Nanobody mutations at a helical surface of the Cwc22 MI domain

The binder covers a patch of helices and adjoining loops on the MI domain of pre-mRNA-splicing factor Cwc22 from Aspergillus fumigatus, a surface that mixes aromatic, aliphatic and charged side chains.

Target sequence: NLRRTIYLTIMSSIDFEECCHKLMKISLPPGLEPELPSMIIECCSQERTYSKFYGLIGERFAKINRLWSDLFEAAFAKYYDTIHRYETNRLRNIARFFGHMLSTDAIGWHVMSVIHL

Starting nanobody, 121 residues: EVQLVESGGGLVQPGGSLTLSCAASGFTFSKSFMAWYRQAPGKKRELVAGIDSNGRTFYMDSVKGRFTISRDNAKNSVYLQMNSLRAEDTAVYYCARWSVSKDSYEIEVHWGQGTLVTVSS

Structure prediction before any mutation:
């Protein structure tokens, strides 16, 4: 299925350039576009430690099309909506992913409005 | 050491205006992301407005059209102009700097000490 295809594409890629190239060729049925950011973040969260590989992929997609930046911004909000469900290690990987996205202007800092500090 | 020092708070009547100032030091201010937060008694601290390094601004709906955030990179300062103040704007206002930790890549927020704004009802 689509999620498995995205997963295998990510895991089989040598570097983020190859990964982005392969992911861009995947045909996404209308309405399933959120599956791509979801799987990138999911794969990132499963790593033992954060890998910049994932931030670079997210940044590339967010900067090529407003669709992707909007979807990553929505994923940020969803992440905070479900924060109680994540283990500490997964939380750190996801936070670092979004830290990369924010620090490179791939998504707008206005997403910080959902954080209660 | 990052330091943020707010000033300009006080007592004001509904419909009035105040300007808050935040003097910043200990980081490259011109490349920073700055924000104002507020905390009313018994409530969680909430975002009010933010301004990025390019001067682009954003506002929470509750203050849009009434509050204006601005920055002066020459003075390492960020400002919050508050107009048409309401009783519900009563809070301690905090200057904040958003950054991404170089070591952990986590979002960090540095806080000032706060300045009290009281809008009498």
């Amino acid at each position: 299925n689509l999620r498995r295809t995205i997963y295998l594409t990510i895991m089989s890629s040598i570097d983020f350039e190859e990964c982005c190239h392969k992911l861009m060729k995947i045909s996404l049925p209308p309405g399933l576009e959120p599956e791509l950011p979801s799987m990138i973040i999911e794969c990132c969260s499963q790593e033992r430690t954060y890998s910049k590989f994932y931030g670079l992929i997210g940044e590339r997609f967010a900067k090529i099309n407003r669709l992707w930046s909007d979807l990553f911004e929505a994923a940020f909000a969803k992440y905070y909506d479900t924060i109680h469900r994540y283990e500490t290690n997964r939380l750190r990987n996801i936070a670092r992913f979004f830290g990369h996205m924010l620090s490179t202007d791939a998504i707008g800092w206005h997403v910080m409005s959902v954080i209660h500090l | 050491e990052v330091q943020l020092v707010e000033s300009g708070g006080g007592l004001v009547q509904p419909g009035g205006s105040l300007t808050l100032s935040c003097a910043a030091s200990g980081f490259t201010f011109s490349k920073s992301f700055m924000a104002w937060y507020r905390q009313a008694p018994g409530k969680k601290r909430e975002l009010v407005a933010g301004i990025d390094s390019n001067g682009r601004t954003f506002y929470m709906d509750s203050v849009k059209g009434r509050f204006t955030i601005s920055r002066d990179n020459a003075k390492n300062s960020v400002y919050l102009q508050m107009n048409s103040l309401r009783a519900e704007d009563t809070a301690v206002y905090y200057c904040a700097r958003w950054s991404v930790s170089k070591d952990s890549y986590e979002i960090e927020v540095h806080w000032g000490q706060g300045t009290l704004v009281t809008v009498s009802s």

Numbering is sequential along each chain and follows no antibody scheme. Initially, all three of the nanobody's binding loops (CDR1, CDR2 and CDR3) meet target Trp109. CDR3 also reaches target Arg96, Leu102 and Met112, while the framework rests against target Ser113 and Leu117. Nothing here has been assayed: all structures and effects on binding are computed. Each candidate is built from and compared with the baseline, the best design so far, and mutated positions always belong to the binder.

1. Phe58→His/Glu106→Trp. Phe58 in CDR2 lies against target Trp109 and His110, while Glu106 in CDR3 grazes target Arg92 and Arg96. For this binder, the pair is predicted to hinder binding and is dropped. The candidate cannot be placed on the target with confidence, so no contacts are available to explain the loss.

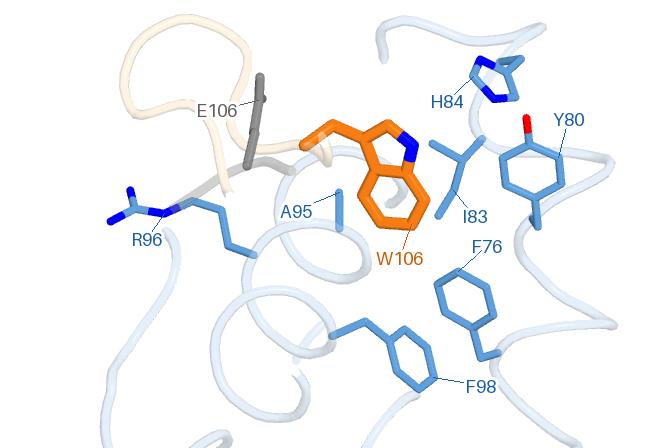
Glu106→Trp, with the old side chain in gray, the new one in orange and target residues, including Tyr80, Ala95 and Arg96, in blue. In every panel, a dashed line is a polar contact in that particular model; a bond that most other predictions lack is treated as absent in the text.

2. Phe33→Pro/Trp98→Met/Ser104→Asp. Phe33 in CDR1 touches target Trp109. In CDR3, Trp98 touches target Trp109 and Met112, and the backbone of Ser104 hydrogen-bonds to target Arg96. If tested, this candidate should come out far ahead of the start, and it becomes the baseline. Pro33 and Met98 keep their predecessors' partners, while Asp104 adds a salt bridge to target Arg96. Charge pairing and reduced crowding may both contribute, but no mutation is isolated.

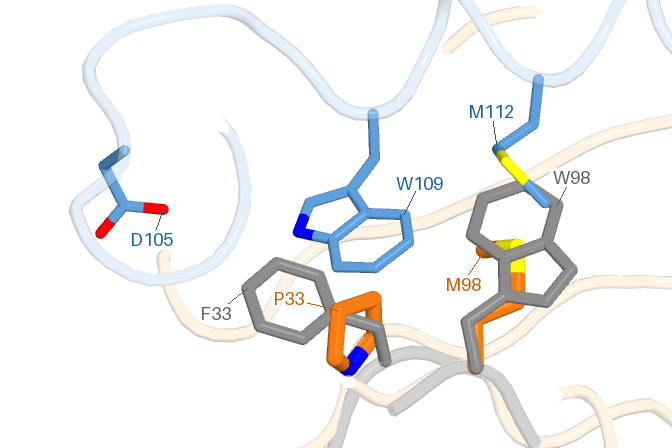
Trp98→Met and Phe33→Pro beside target Asp105, Trp109 and Met112.

3. Ser99→Gly. Ser99 in CDR3 only brushes target Trp109. The modelled interaction keeps about the strength of the baseline, which stands. Glycine is just as peripheral, although binder Glu106 now leans on target Arg96. The serine hydroxyl appears to contribute little.

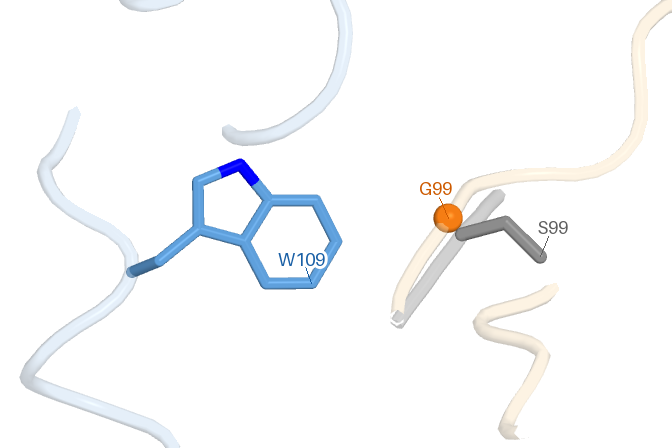
Ser99→Gly near target Trp109.

4. Asn54→Lys/Ser99→Phe. Asn54 in CDR2 scarcely reaches target Asp105, and Ser99 is similarly marginal to target Trp109. The pair is predicted to be binding-neutral and is not kept. Neither new side chain engages further, though binder Asp104 gains packing against target Arg96. A complementary charge or an aromatic ring presumably offers little without close contact.

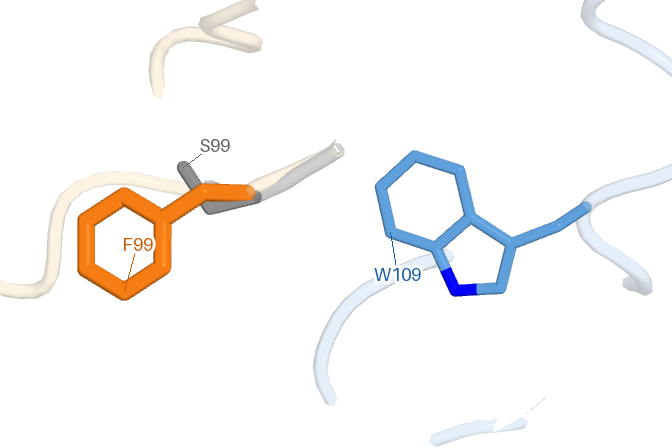
Ser99→Phe near target Trp109.

5. Asp52→Tyr/Tyr105→Ser. Asp52 in CDR2 grazes target Trp109, while Tyr105 in CDR3 spreads over target Tyr50, Arg96, Gly99 and His100. This candidate is expected to finish behind the baseline and is set aside. Tyr52 contacts target Trp109 and hydrogen-bonds to its backbone, but Ser105 retains only target Arg96. Despite some new packing elsewhere, binder Met98 leaves target Met112, and binder Asp104 loses its backbone hydrogen bond. These CDR3 losses may outweigh the gains, whichever mutation causes them.

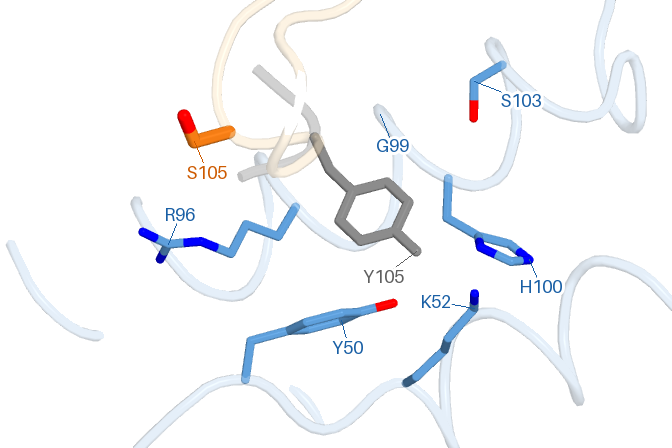
Tyr105→Ser with target Tyr50, Arg96, Gly99 and His100.

6. Tyr105→Gln. The ring covering target Tyr50, Arg96, Gly99 and His100 is now replaced alone. The computed interaction is about as strong as before, so the baseline is unchanged. Gln105 stays against the last three and hydrogen-bonds to target Tyr50 and the backbone of target Arg96. Binder Glu106 and Ile107 also reach target Tyr86 and Tyr80, respectively. The new contacts may compensate for the ring.

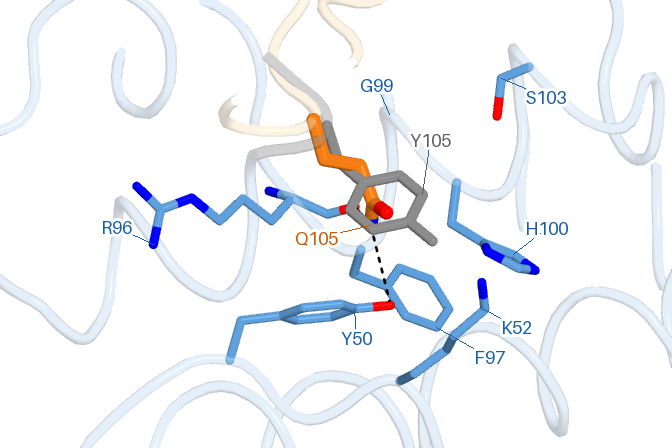
Tyr105→Gln among target Tyr50, Arg96, Gly99 and His100.

7. Pro33→Met. Pro33 rests on target Trp109. In the prediction, this mutation neither helps nor hinders binding, and proline stays. Met33 meets the same tryptophan, suggesting that either nonpolar side chain serves. Added contacts elsewhere, including a salt bridge from binder Glu106 to target Arg92, bring no evident advantage.

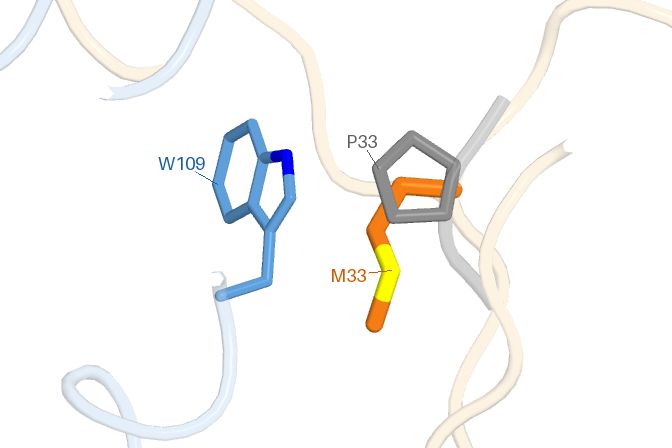
Pro33→Met beside target Trp109.

8. Ser99→Phe/Tyr105→Trp. Ser99 skims target Trp109, and Tyr105 covers target Tyr50, Arg96, Gly99 and His100. The candidate is predicted to trail the baseline, with some doubt, and is not kept. Phe99 remains peripheral, and Trp105 loses target Gly99. Binder Glu106 gains polar contacts, but binder Lys44 approaches the likewise positive target Arg85. Since Phe99 is tolerated in candidate 4, the bulky tryptophan is the likelier cause.

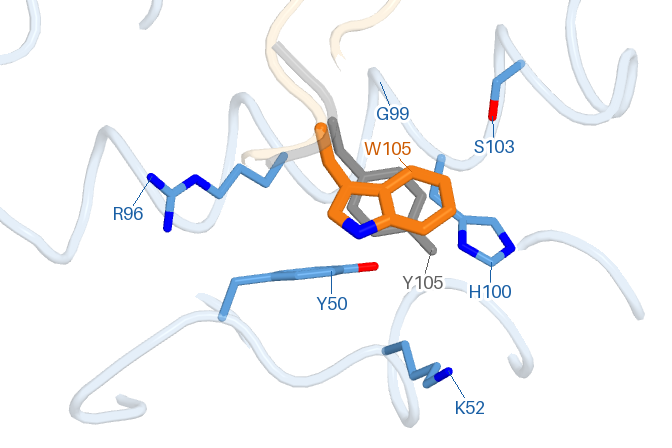
Tyr105→Trp with target Tyr50, Arg96, Gly99 and His100.

9. Asp104→Gln/Tyr105→Leu/Ile107→Leu. Asp104 holds target Arg96 through a salt bridge and a backbone hydrogen bond, Tyr105 has the same four partners, and Ile107, also in CDR3, sits against target Phe76, Leu102 and Met112. The predicted interaction roughly matches the baseline in strength, and the mutations are dropped. Gln104 exchanges the salt bridge for a hydrogen bond, Leu105 loses target Gly99, and Leu107 contacts target Trp109 and Met112. Similar chemistry at each site may explain the tolerance, although opposing effects could also cancel.

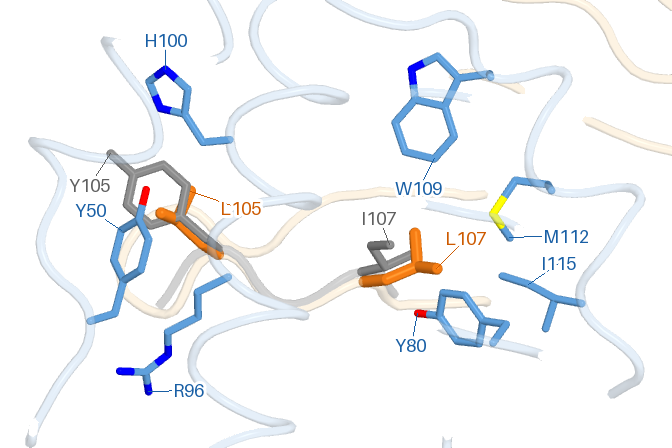
Tyr105→Leu and Ile107→Leu with target Tyr50, Arg96, His100, Trp109 and Met112.

10. Ile107→Met. Ile107 occupies the hydrophobic patch of target Phe76, Leu102 and Met112. By prediction, the mutation probably hinders binding, so isoleucine stays. Met107 keeps the first two partners but loses target Met112, while binder Glu106 gains contact with target Tyr86. A flexible, unbranched chain may fill this patch less well than a branched one.

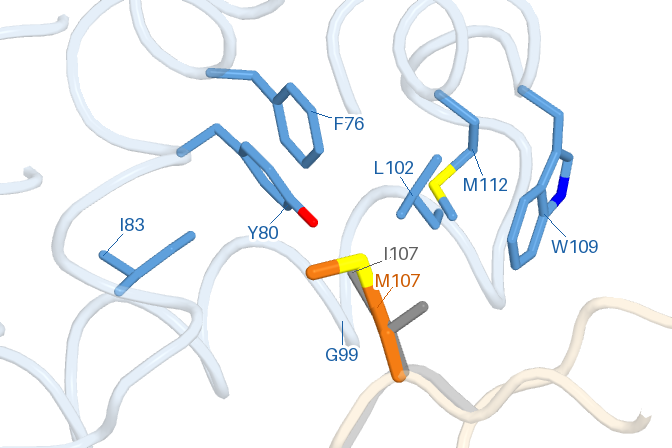
Ile107→Met among target Phe76, Leu102 and Met112.

11. Pro33→His/Asp52→Glu. Pro33 lies against target Trp109, which Asp52 hardly reaches. If tested, this pair is expected to come out ahead, and it becomes the baseline. Both new residues press against that tryptophan: His33 hydrogen-bonds to it, and Glu52 to its backbone. Glutamate's extra methylene plausibly supplies the necessary reach, while histidine combines a flat ring with polar atoms. Their individual shares are unknown.

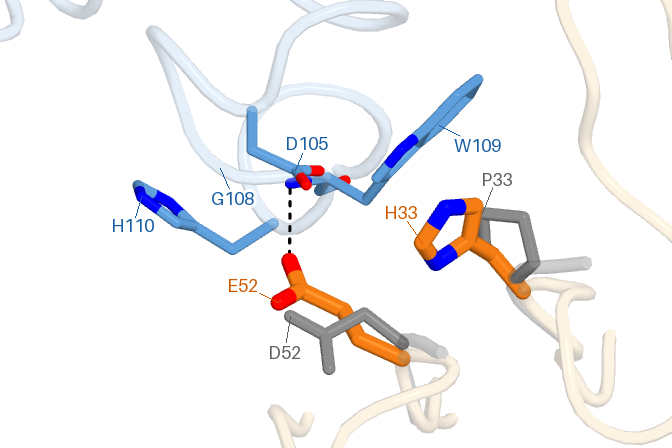
Pro33→His and Asp52→Glu beside target Asp105, Gly108, Trp109 and His110.

12. Ser99→Trp/Val100→Tyr/Tyr105→Glu. Ser99 brushes target Trp109, and its CDR3 neighbour Val100 fits against target Gly99, Ser103 and Trp109. Tyr105 now covers target Tyr50, Lys52, Arg96 and His100. The modelled interaction loses a great deal of strength against the baseline, which stands. Trp99 stays marginal, and Tyr100 loses target Trp109. Glu105 forms a salt bridge with target Arg96, but binder Asp104 loses both its bonds to that arginine, and binder Arg56 nears target Arg66. Added bulk and competition between adjacent acids may displace the loop.

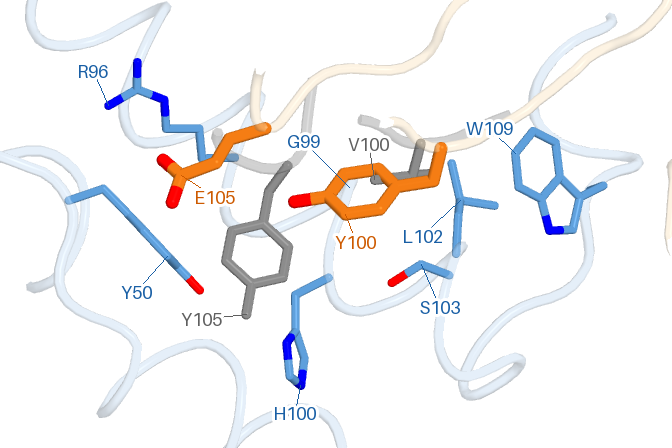
Tyr105→Glu and Val100→Tyr with target Arg96, Gly99, Ser103 and Trp109.

13. Tyr105→Gly. This removes the side chain lying across target Tyr50, Lys52, Arg96 and His100. For this binder, the mutation is predicted to help binding, and it joins the baseline. Gly105 only skims target Ala95, Arg96 and Gly99, and binder Asp104 gives up its salt bridge. However, binder Glu106 gains packing against target Ala95, and binder Ile107 against target Phe76. Glycine's backbone freedom may let its neighbours settle more closely, a freedom that even the small serine of candidate 5 lacks.

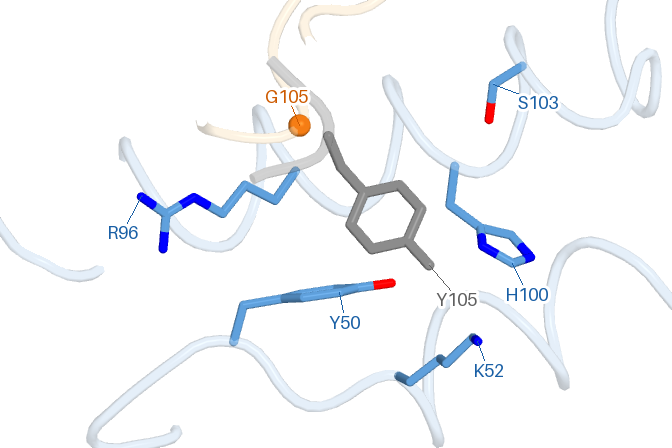
Tyr105→Gly with target Tyr50, Lys52, Arg96 and His100.

14. His33→Phe/Phe58→Ile/Glu106→Tyr. His33 touches and hydrogen-bonds to target Trp109, Phe58 spans target Trp109 and His110, and Glu106 contacts target Ala95 and forms a salt bridge with target Arg96. The candidate is expected to fall behind the baseline and is discarded. Phe33 keeps the packing but cannot make the hydrogen bond, and binder Ile58 and Glu52 both lose target Trp109. Tyr106 spreads over target Tyr86, Arg92, Ala95 and Arg96 without pairing charges. Broader CDR3 packing apparently fails to repay these losses.

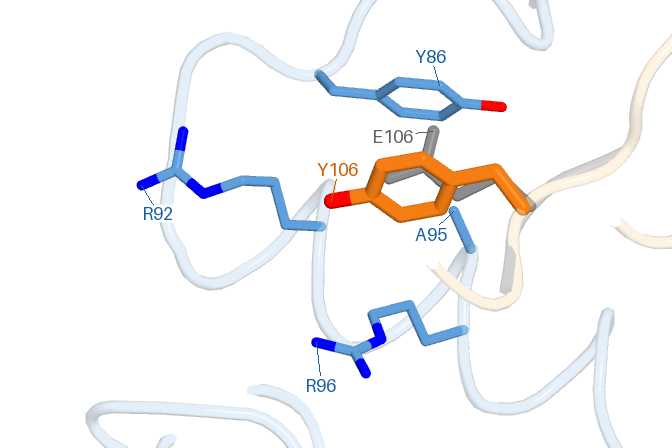
Glu106→Tyr among target Tyr86, Arg92, Ala95 and Arg96.

15. Phe58→Tyr/Met98→Leu/Glu108→Tyr. Phe58 meets target Trp109 and His110, Met98 meets target Trp109 and Met112, and Glu108 in CDR3 has no consistent target partner. The computed interaction is far weaker than that of the baseline, which is retained. The mutated positions show unchanged contacts, so these do not explain the loss. Elsewhere, binder His33 switches its hydrogen bond from target Trp109 to Asp105, and binder Val100 leaves target Gly99. Binder Glu52 and Arg56 also approach like charges, target Asp105 and Arg66. A shifted interface is a plausible cause, though no single mutation can be blamed.

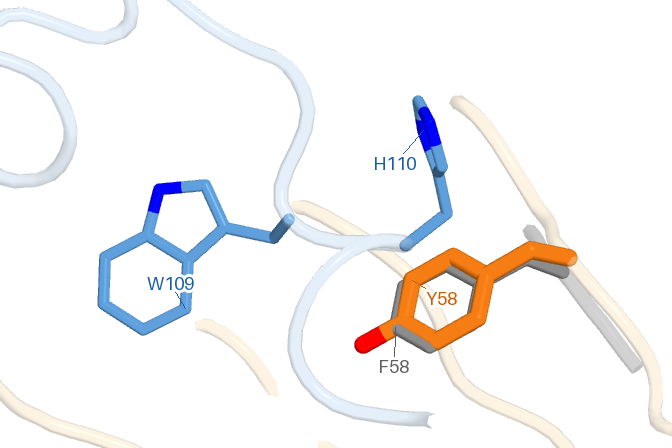
Phe58→Tyr beside target Trp109 and His110.

The best design overall is candidate 13, which differs from the start by Phe33→His/Asp52→Glu/Trp98→Met/Ser104→Asp/Tyr105→Gly. It is predicted to bind far better than the start, with a confidently modelled interface.

Final sequence: EVQLVESGGGLVQPGGSLTLSCAASGFTFSKSHMAWYRQAPGKKRELVAGIESNGRTFYMDSVKGRFTISRDNAKNSVYLQMNSLRAEDTAVYYCARMSVSKDDGEIEVHWGQGTLVTVSS

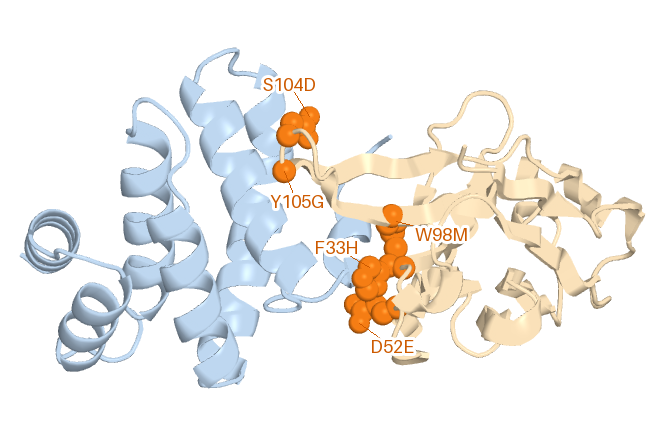
The final complex, with the target in pale blue, the binder in pale orange and side chains that differ from the start as orange spheres.

The predictions favor a binder that surrounds target Trp109 with both packing and hydrogen bonds. Binder His33 and Glu52 provide the polar contacts, supported by an aromatic Phe58 and the moderately sized, nonpolar Met98 and Val100. A branched hydrophobic residue at binder position 107 suits target Phe76, Leu102 and Met112. Framework residues Tyr37, Lys44, Leu47 and Trp111, never varied here, cover target Ser113, His116 and Leu117.

At target Arg96, the favored arrangement is a backbone hydrogen bond from binder position 104 and an acid at 106, with glycine between them. Binder positions 54 and 99 show no sign of rewarding larger side chains. The predictions discourage combinations that crowd CDR3 with large aromatic residues, bring like charges together or sacrifice the hydrogen bonds to target Trp109 and Arg96.